Side-chain swaps in a nanobody against a bacterial transcriptional regulator

Target, a bacterial transcriptional regulator (possibly one domain of it): MKTLTVKEEEIMGYFWEKGPLFVKQLLEFYDEPRPHFNTLSTIVRGLEEKGFLHHEVFGNTYQYYAVVSRDDFKKKTLKGVISKYFNNSYLGAVSSLVKEEDISVEELKQLIREVENANK

Starting nanobody binder, numbered sequentially along the chain: EVQLLESGGGEVQPGGSLRLSCAASGFTLSGQAMSWYRQAPGKQREWVSVIASKGITSYAESVKGRFTISRDNAKNTLYLQMSSLRAEDTAVYYCAKGAVIGGEPDYYWGQGTLVTVKP

Predicted starting complex, target first:
Amino acid sequence: MKTLTVKEEEIMGYFWEKGPLFVKQLLEFYDEPRPHFNTLSTIVRGLEEKGFLHHEVFGNTYQYYAVVSRDDFKKKTLKGVISKYFNNSYLGAVSSLVKEEDISVEELKQLIREVENANK
Amino acid sequence: EVQLLESGGGEVQPGGSLRLSCAASGFTLSGQAMSWYRQAPGKQREWVSVIASKGITSYAESVKGRFTISRDNAKNTLYLQMSSLRAEDTAVYYCAKGAVIGGEPDYYWGQGTLVTVKP
Repeated sequence: MKTLTVKEEEIMGYFWEKGPLFVKQLLEFYDEPRPHFNTLSTIVRGLEEKGFLHHEVFGNTYQYYAVVSRDDFKKKTLKGVISKYFNNSYLGAVSSLVKEEDISVEELKQLIREVENANK
Repeated sequence: EVQLLESGGGEVQPGGSLRLSCAASGFTLSGQAMSWYRQAPGKQREWVSVIASKGITSYAESVKGRFTISRDNAKNTLYLQMSSLRAEDTAVYYCAKGAVIGGEPDYYWGQGTLVTVKP
């Protein structure tokens, strides 16, 4: 899975929230000072090359839309981290968070209860 | 002249279903990405779904799994099948087509069709 820069993730967030956009419309979501149109257009084209966006042609311009959902992106990113740094051990990743006190034992117990109840 | 005409709105109970239609004229629907948007009273218009010219679909998170966008190219008509409707789905629904108007990217909009989900 190709990785995204912080700026690229920000831009994907607009497409996930707002749906299809021309780059000119995307620019309108930025506070002043806004990025230059050409800078934003280049990043959006890069996202299409990475397979996150597709476009439709309207005259001499493109309307872009997301083809990778936010949930799919989150899942693949998490799986990549677990593959690289935890040797595909999902429980190893959770254990690490518990040892660092990022997740409490009580939170784990609550999660287990929620999962067991959802099976009903 | 590009025209979009929505229909199929109405009142439904929570959990109910409706199918919205958008009859297109002045262009061939199959060659274009088409979208649904909605606007609840007092709120900004929000995106609901898109279908690309080649058939790839995408949905806003709030409707994913409950709404299905489709089209019938022979009838030049866009559809939104809505199921498991909730009170928060109450809105005027619009179909939309991206365009270049007066040299600028813009949209053609329909007049809208009202969907009311009873409390």

All structures and effects described here are computed, not measured, and come from assessing the interface in predicted complexes.

1. Q: The binder's Ala33, in CDR1, rests against the target's Glu56. What does lysine in place of Ala33 do? A: Predicted binding is weaker, and the starting design remains the current lead. The variant has no reliable modelled position on the target. Although lysine could in principle pair with glutamate, the cost of confining a charge here may outweigh that attraction.

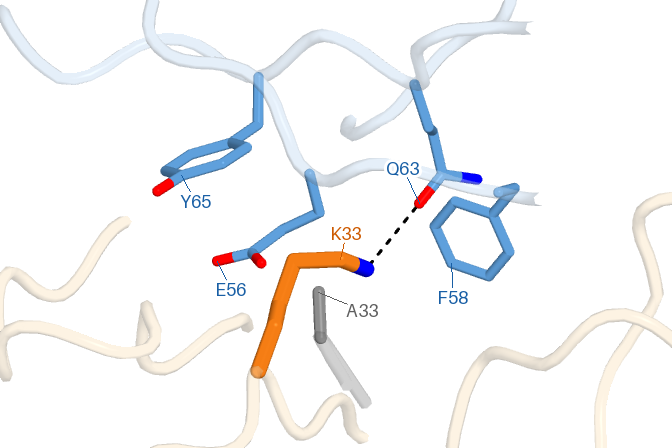
Lysine in place of Ala33 near target Glu56, Phe58, Gln63 and Tyr65, with the old side chain gray, the new one orange and target residues blue. In every panel, a dashed line is a polar contact in that particular model; the text follows the consensus of the predictions, so the two can differ.

2. Q: Pro105, in the binder's CDR3, lies against target Phe22 and Lys24. How does tyrosine in place of Pro105 fare? A: The modelled interface deteriorates, so proline stays. The complex is too uncertain to reveal new contacts. One possibility is that this design relies on proline's rigid ring to hold the loop in shape.

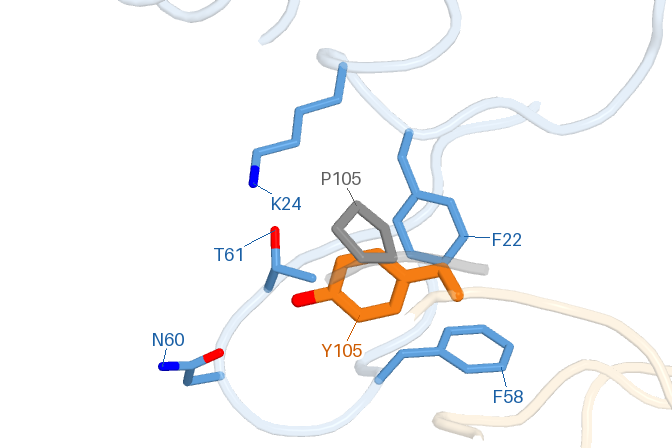
Tyrosine in place of Pro105, with target Phe22, Lys24, Phe58 and Thr61.

3. Q: The binder's Ile56, in CDR2, only grazes target His54 and Val67. What follows from leucine in place of Ile56? A: Predicted binding is about the same, and the swap is not kept. Leucine settles against target Val67, but rearranging a hydrocarbon side chain apparently offers little at this partly polar patch.

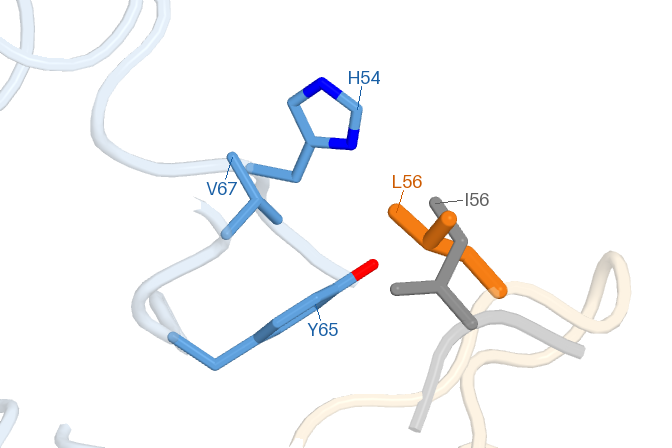
Leucine in place of Ile56, with target His54, Tyr65 and Val67.

4. Q: Ala99, in the binder's CDR3, brushes target Phe22 and Phe58. What is the effect of valine in place of Ala99? A: The swap is predicted to be harmless, without displacing the current lead. Valine makes only marginal contact with target Phe58. Nearby, binder Val100 gains packing against target Phe22, and binder Pro105 against target Gln25, yet these additions bring no clear benefit.

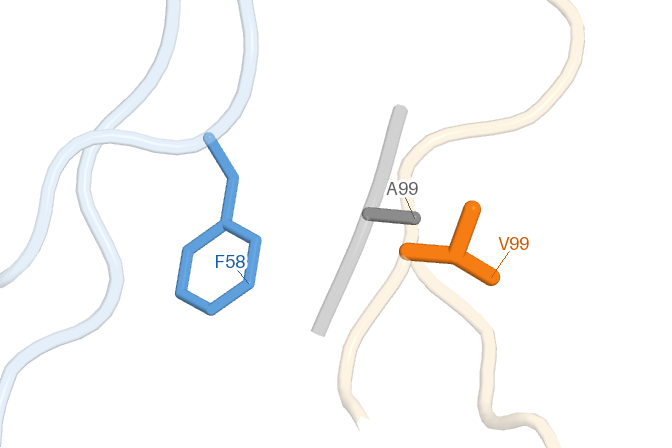
Valine in place of Ala99, beside target Phe58.

5. Q: The binder's Gln32, in CDR1, is just within reach of target Glu56 and Phe58. What happens with tryptophan in place of Gln32? A: This is predicted to be harmful, and glutamine is retained. No dependable arrangement of the complex emerges, so contacts cannot explain the result. The large indole ring may be hard to accommodate in this loop.

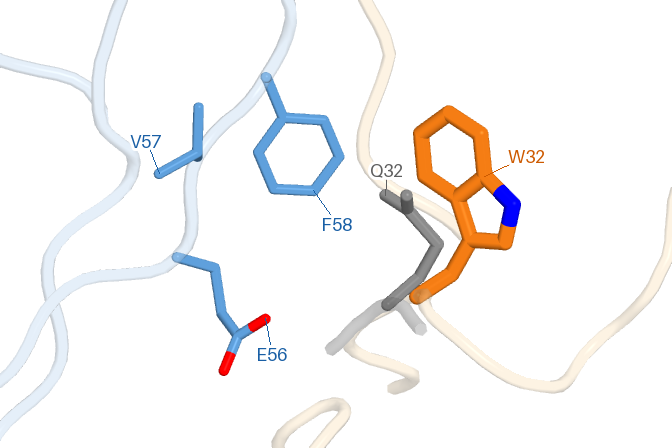
Tryptophan in place of Gln32, with target Glu56, Val57 and Phe58.

6. Q: Gly98, in the binder's CDR3, lightly touches target Phe58 and Gln63. How does the design respond to lysine in place of Gly98? A: Its predicted binding is weaker, so the swap is dropped. The binder can no longer be placed with confidence. Glycine has no side chain, and a long, charged one plausibly needs more room and water than this spot offers.

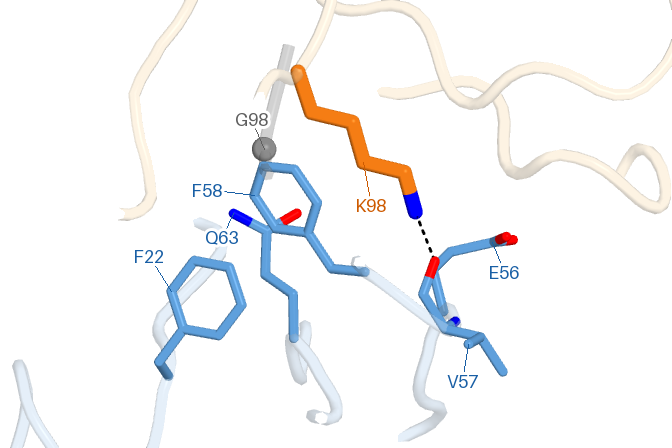
Lysine in place of Gly98, with target Phe22, Glu56, Phe58 and Gln63.

7. Q: The binder keeps Gly98 and its faint contact with target Phe58 and Gln63. What about leucine in place of Gly98? A: Again the modelled interface deteriorates, and the current lead stands. This complex is also poorly defined. Since leucine is uncharged, the two results together suggest that bulk is a problem here, even when the side chain is hydrophobic like the nearby target ring.

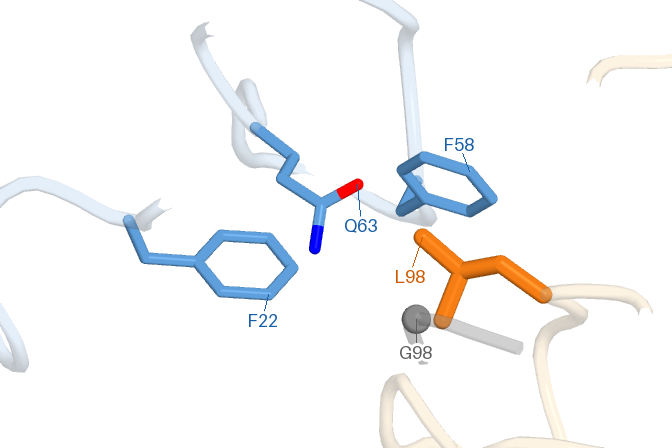
Leucine in place of Gly98, with target Phe22, Phe58 and Gln63.

8. Q: The binder's Ala52, in CDR2, sits against target Tyr65. What comes of tryptophan in place of Ala52? A: Weaker binding is predicted, and alanine stays. There is no trustworthy placement from which to read contacts. A methyl group already reaches the tyrosine, so a double ring probably crowds the two surfaces apart.

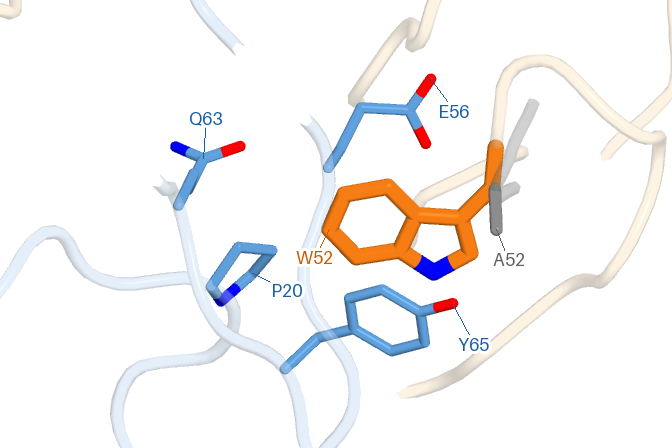
Tryptophan in place of Ala52, with target Pro20, Glu56, Gln63 and Tyr65.

9. Q: Binder Ala33 meets target Glu56, while binder Pro105 meets target Phe22 and Lys24. What results from arginine in place of Ala33 together with valine in place of Pro105? A: The pair is predicted to be harmful, and neither swap is kept. How the variant sits on the target is unclear. A confined charge, a loosened CDR3 or both could be responsible, and this step cannot separate them.

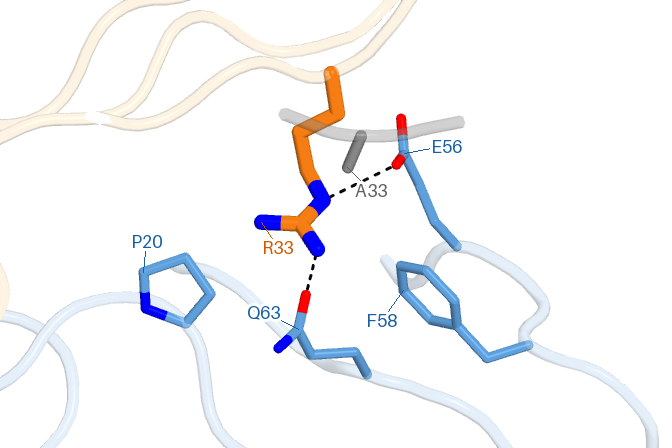
Arginine in place of Ala33, with target Pro20, Glu56, Phe58 and Gln63.

10. Q: Binder Ile56 makes only glancing contact with target His54 and Val67. What does glutamate in place of Ile56 do? A: Predicted binding is stronger, and this variant becomes the current lead. The binder's new Glu56 forms hydrogen bonds with target His54 and Tyr65, and packs against both of them and target Val67. Its carboxylate probably supplies what leucine could not: acceptors for the polar groups on those two rings.

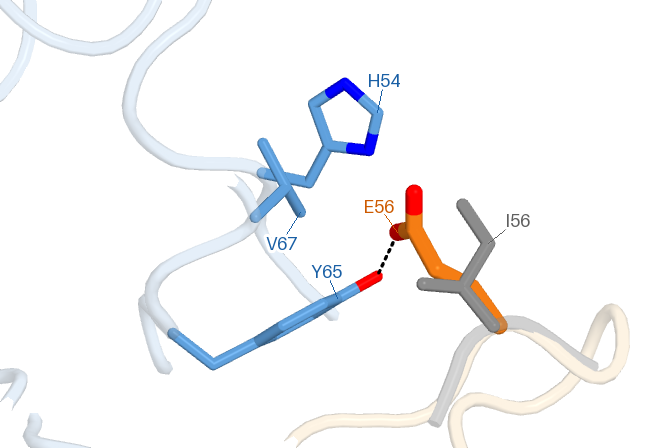
Glutamate in place of Ile56, with target His54, Tyr65 and Val67.

11. Q: Binder Ala52 rests on target Tyr65, and binder Glu56 bonds to target His54 and Tyr65 while touching Val67. How does the binder fare with tryptophan in place of Ala52 and tryptophan in place of Glu56? A: The modelled interface deteriorates sharply, and both swaps are discarded. No convincing bound arrangement remains. The first swap was unfavorable alone in step 8, and losing the glutamate's hydrogen bonds likely compounds the crowding, though each swap's share is unknown.

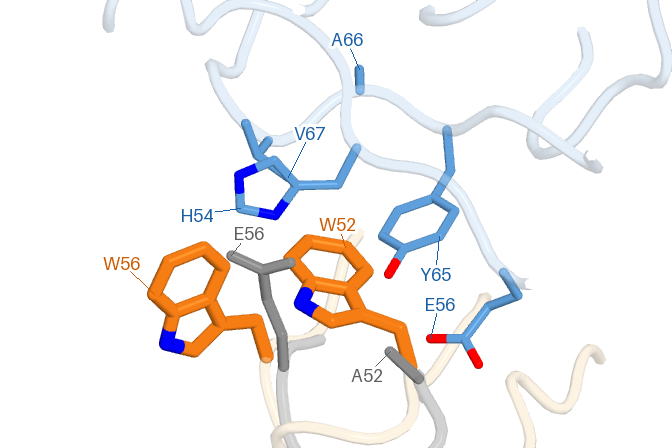
Tryptophan in place of both binder Ala52 and binder Glu56, with target His54, Glu56, Tyr65 and Val67.

12. Q: Binder Ala33 still lies against the target's Glu56. What is the effect of aspartate in place of Ala33? A: Binding is predicted to be weaker, leaving the current lead unchanged. The variant's position is uncertain, but repulsion between neighboring carboxylates is a reasonable guess. Taken with the lysine result, this suggests that the site dislikes a charge of either sign.

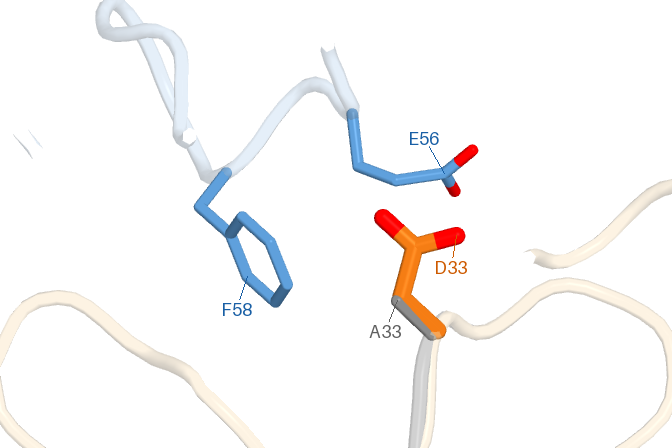
Aspartate in place of Ala33, overlaid on the earlier design's pose, with target Glu56 and Phe58.

13. Q: Binder Ala33 contacts target Glu56, and binder Gly98 skims target Phe58. What happens with methionine in place of Ala33 and alanine in place of Gly98? A: The modelled interface improves, and both swaps enter the current lead. Met33 packs against target Pro20, Glu56 and Tyr65, while Ala98 meets target Phe58 more fully. A flexible, uncharged chain seems to fill space at position 33, and a single methyl may fit at 98 where larger groups did not. Neither swap is tested alone, so the credit belongs to the pair.

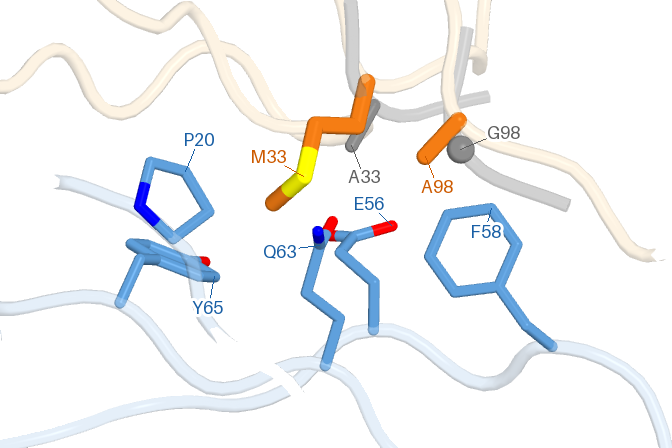
Methionine in place of Ala33 and alanine in place of Gly98, with target Pro20, Glu56, Phe58 and Tyr65.

14. Q: The binder's Ser58, in CDR2, forms a hydrogen bond with the backbone of target Ala66. What follows from asparagine in place of Ser58? A: Predicted binding hardly changes, and serine stays. Asparagine keeps the backbone bond, presumably because its amide can stand in for the hydroxyl. A salt bridge between binder Lys64 and target Asp72 disappears at no evident cost.

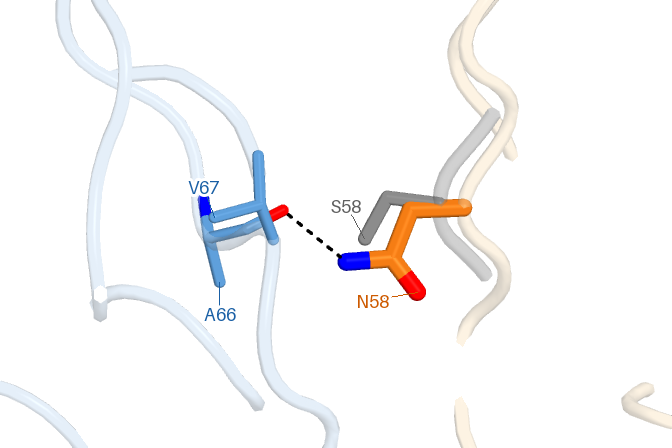
Asparagine in place of Ser58, with target Ala66 and Val67.

15. Q: In the current lead, binder Pro105 rests on target Phe22. How does tyrosine in place of Pro105 fare in this setting? A: Here it is predicted to be harmless, though it is not adopted. Tyrosine packs against target Phe22 and Thr61, perhaps offsetting the loss of the salt bridge from binder Glu104 to target Lys24. The contrast with step 2 suggests that the swaps kept since then make the interface less dependent on proline.

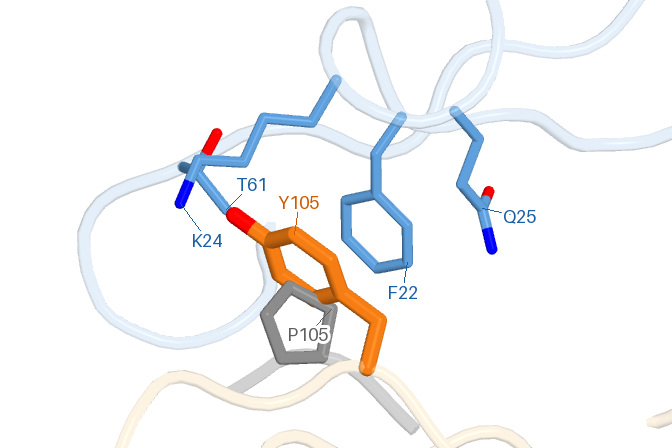
Tyrosine in place of Pro105, with target Phe22, Lys24, Gln25 and Thr61.

16. Q: Binder Ser58 retains its hydrogen bond to the backbone of target Ala66. What comes of aspartate in place of Ser58? A: The swap is predicted to be harmful and is set aside. Aspartate loses the bond and scarcely reaches Ala66. The bridge from binder Lys64 to target Asp72 also goes, but that was tolerated with asparagine. The likelier cause is that aspartate's charged side chain, unlike those of serine and asparagine, cannot donate a hydrogen bond.

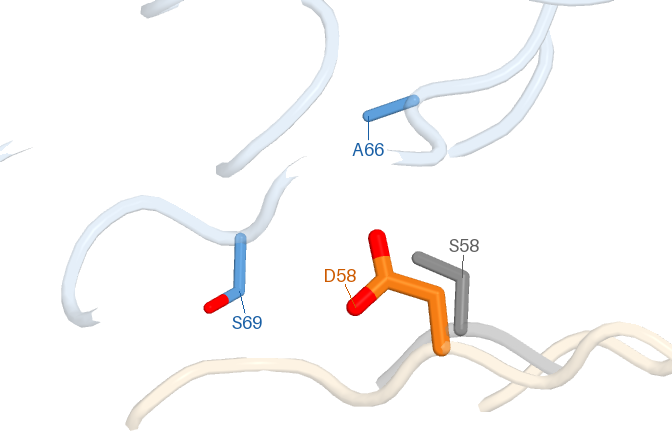
Aspartate in place of Ser58, with target Ala66 and Ser69.

17. Q: Binder Ala99 now has only slight contact with target Phe58. What does leucine in place of Ala99 do? A: It is predicted to be helpful and joins the current lead. Leucine itself merely brushes target Phe22 and Phe58. Elsewhere, binder Val100 gains packing against target Phe22, binder Gly103 gains a backbone hydrogen bond to target Lys24, and binder Tyr107 trades its hydrogen bond to target Gln63 for one to Gln25. The benefit may therefore come from a resettling of CDR3. Val100 gained the same packing in step 4, so that contact alone is an unlikely explanation.

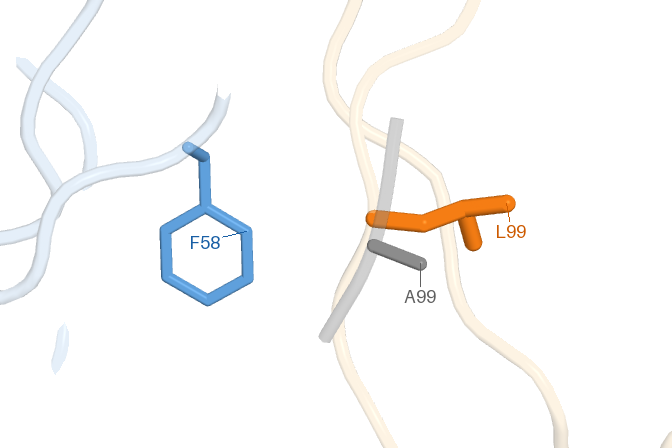
Leucine in place of Ala99, beside target Phe58.

The best design overall is the one from step 17: EVQLLESGGGEVQPGGSLRLSCAASGFTLSGQMMSWYRQAPGKQREWVSVIASKGETSYAESVKGRFTISRDNAKNTLYLQMSSLRAEDTAVYYCAKALVIGGEPDYYWGQGTLVTVKP

It differs from the start by carrying Met33, Glu56, Ala98 and Leu99. Its predicted binding is far stronger than that of the starting design, with moderate confidence in the modelled interface.

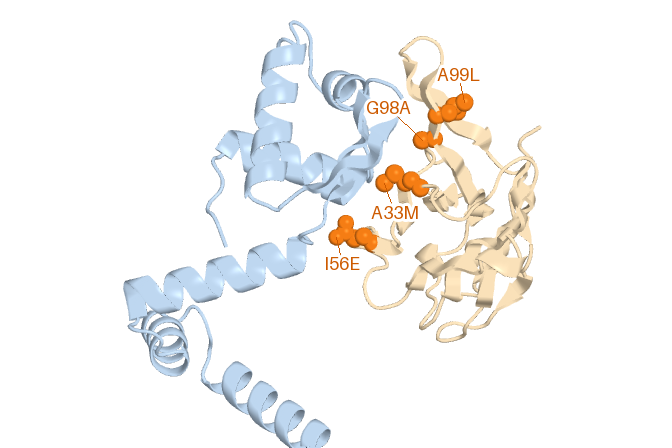
The whole final complex, with the target pale blue, the binder pale orange and the side chains that differ from the start as orange spheres.

For this target, the predictions favor uncharged, closely fitted side chains over its Pro20, Phe22, Phe58 and Tyr65. On the binder, that means flexible Met33 together with small Ala98, a small residue at 52, and packing from Val100 and Pro105. Framework Trp47 and Val50 also cover target Pro20, though no swap tests them. Leucine is preferred at binder position 99, apparently for its effect on the surrounding loop.

Around this patch, the predictions favor matched polar groups: glutamate at binder position 56 for target His54 and Tyr65, and a neutral hydrogen-bond donor at binder position 58 for the backbone of target Ala66. The final model also has untested salt bridges from binder Glu104 to target Lys24 and from binder Glu61 to target Arg70 and Lys74, although Glu61 lies near the like charge of target Asp71.

On the binder, the predictions argue against a charge at 33, long or bulky side chains at 98, tryptophan at 32 or 52, and aspartate at 58. Replacing Pro105 calls for caution, since its predicted cost depends on the rest of the interface.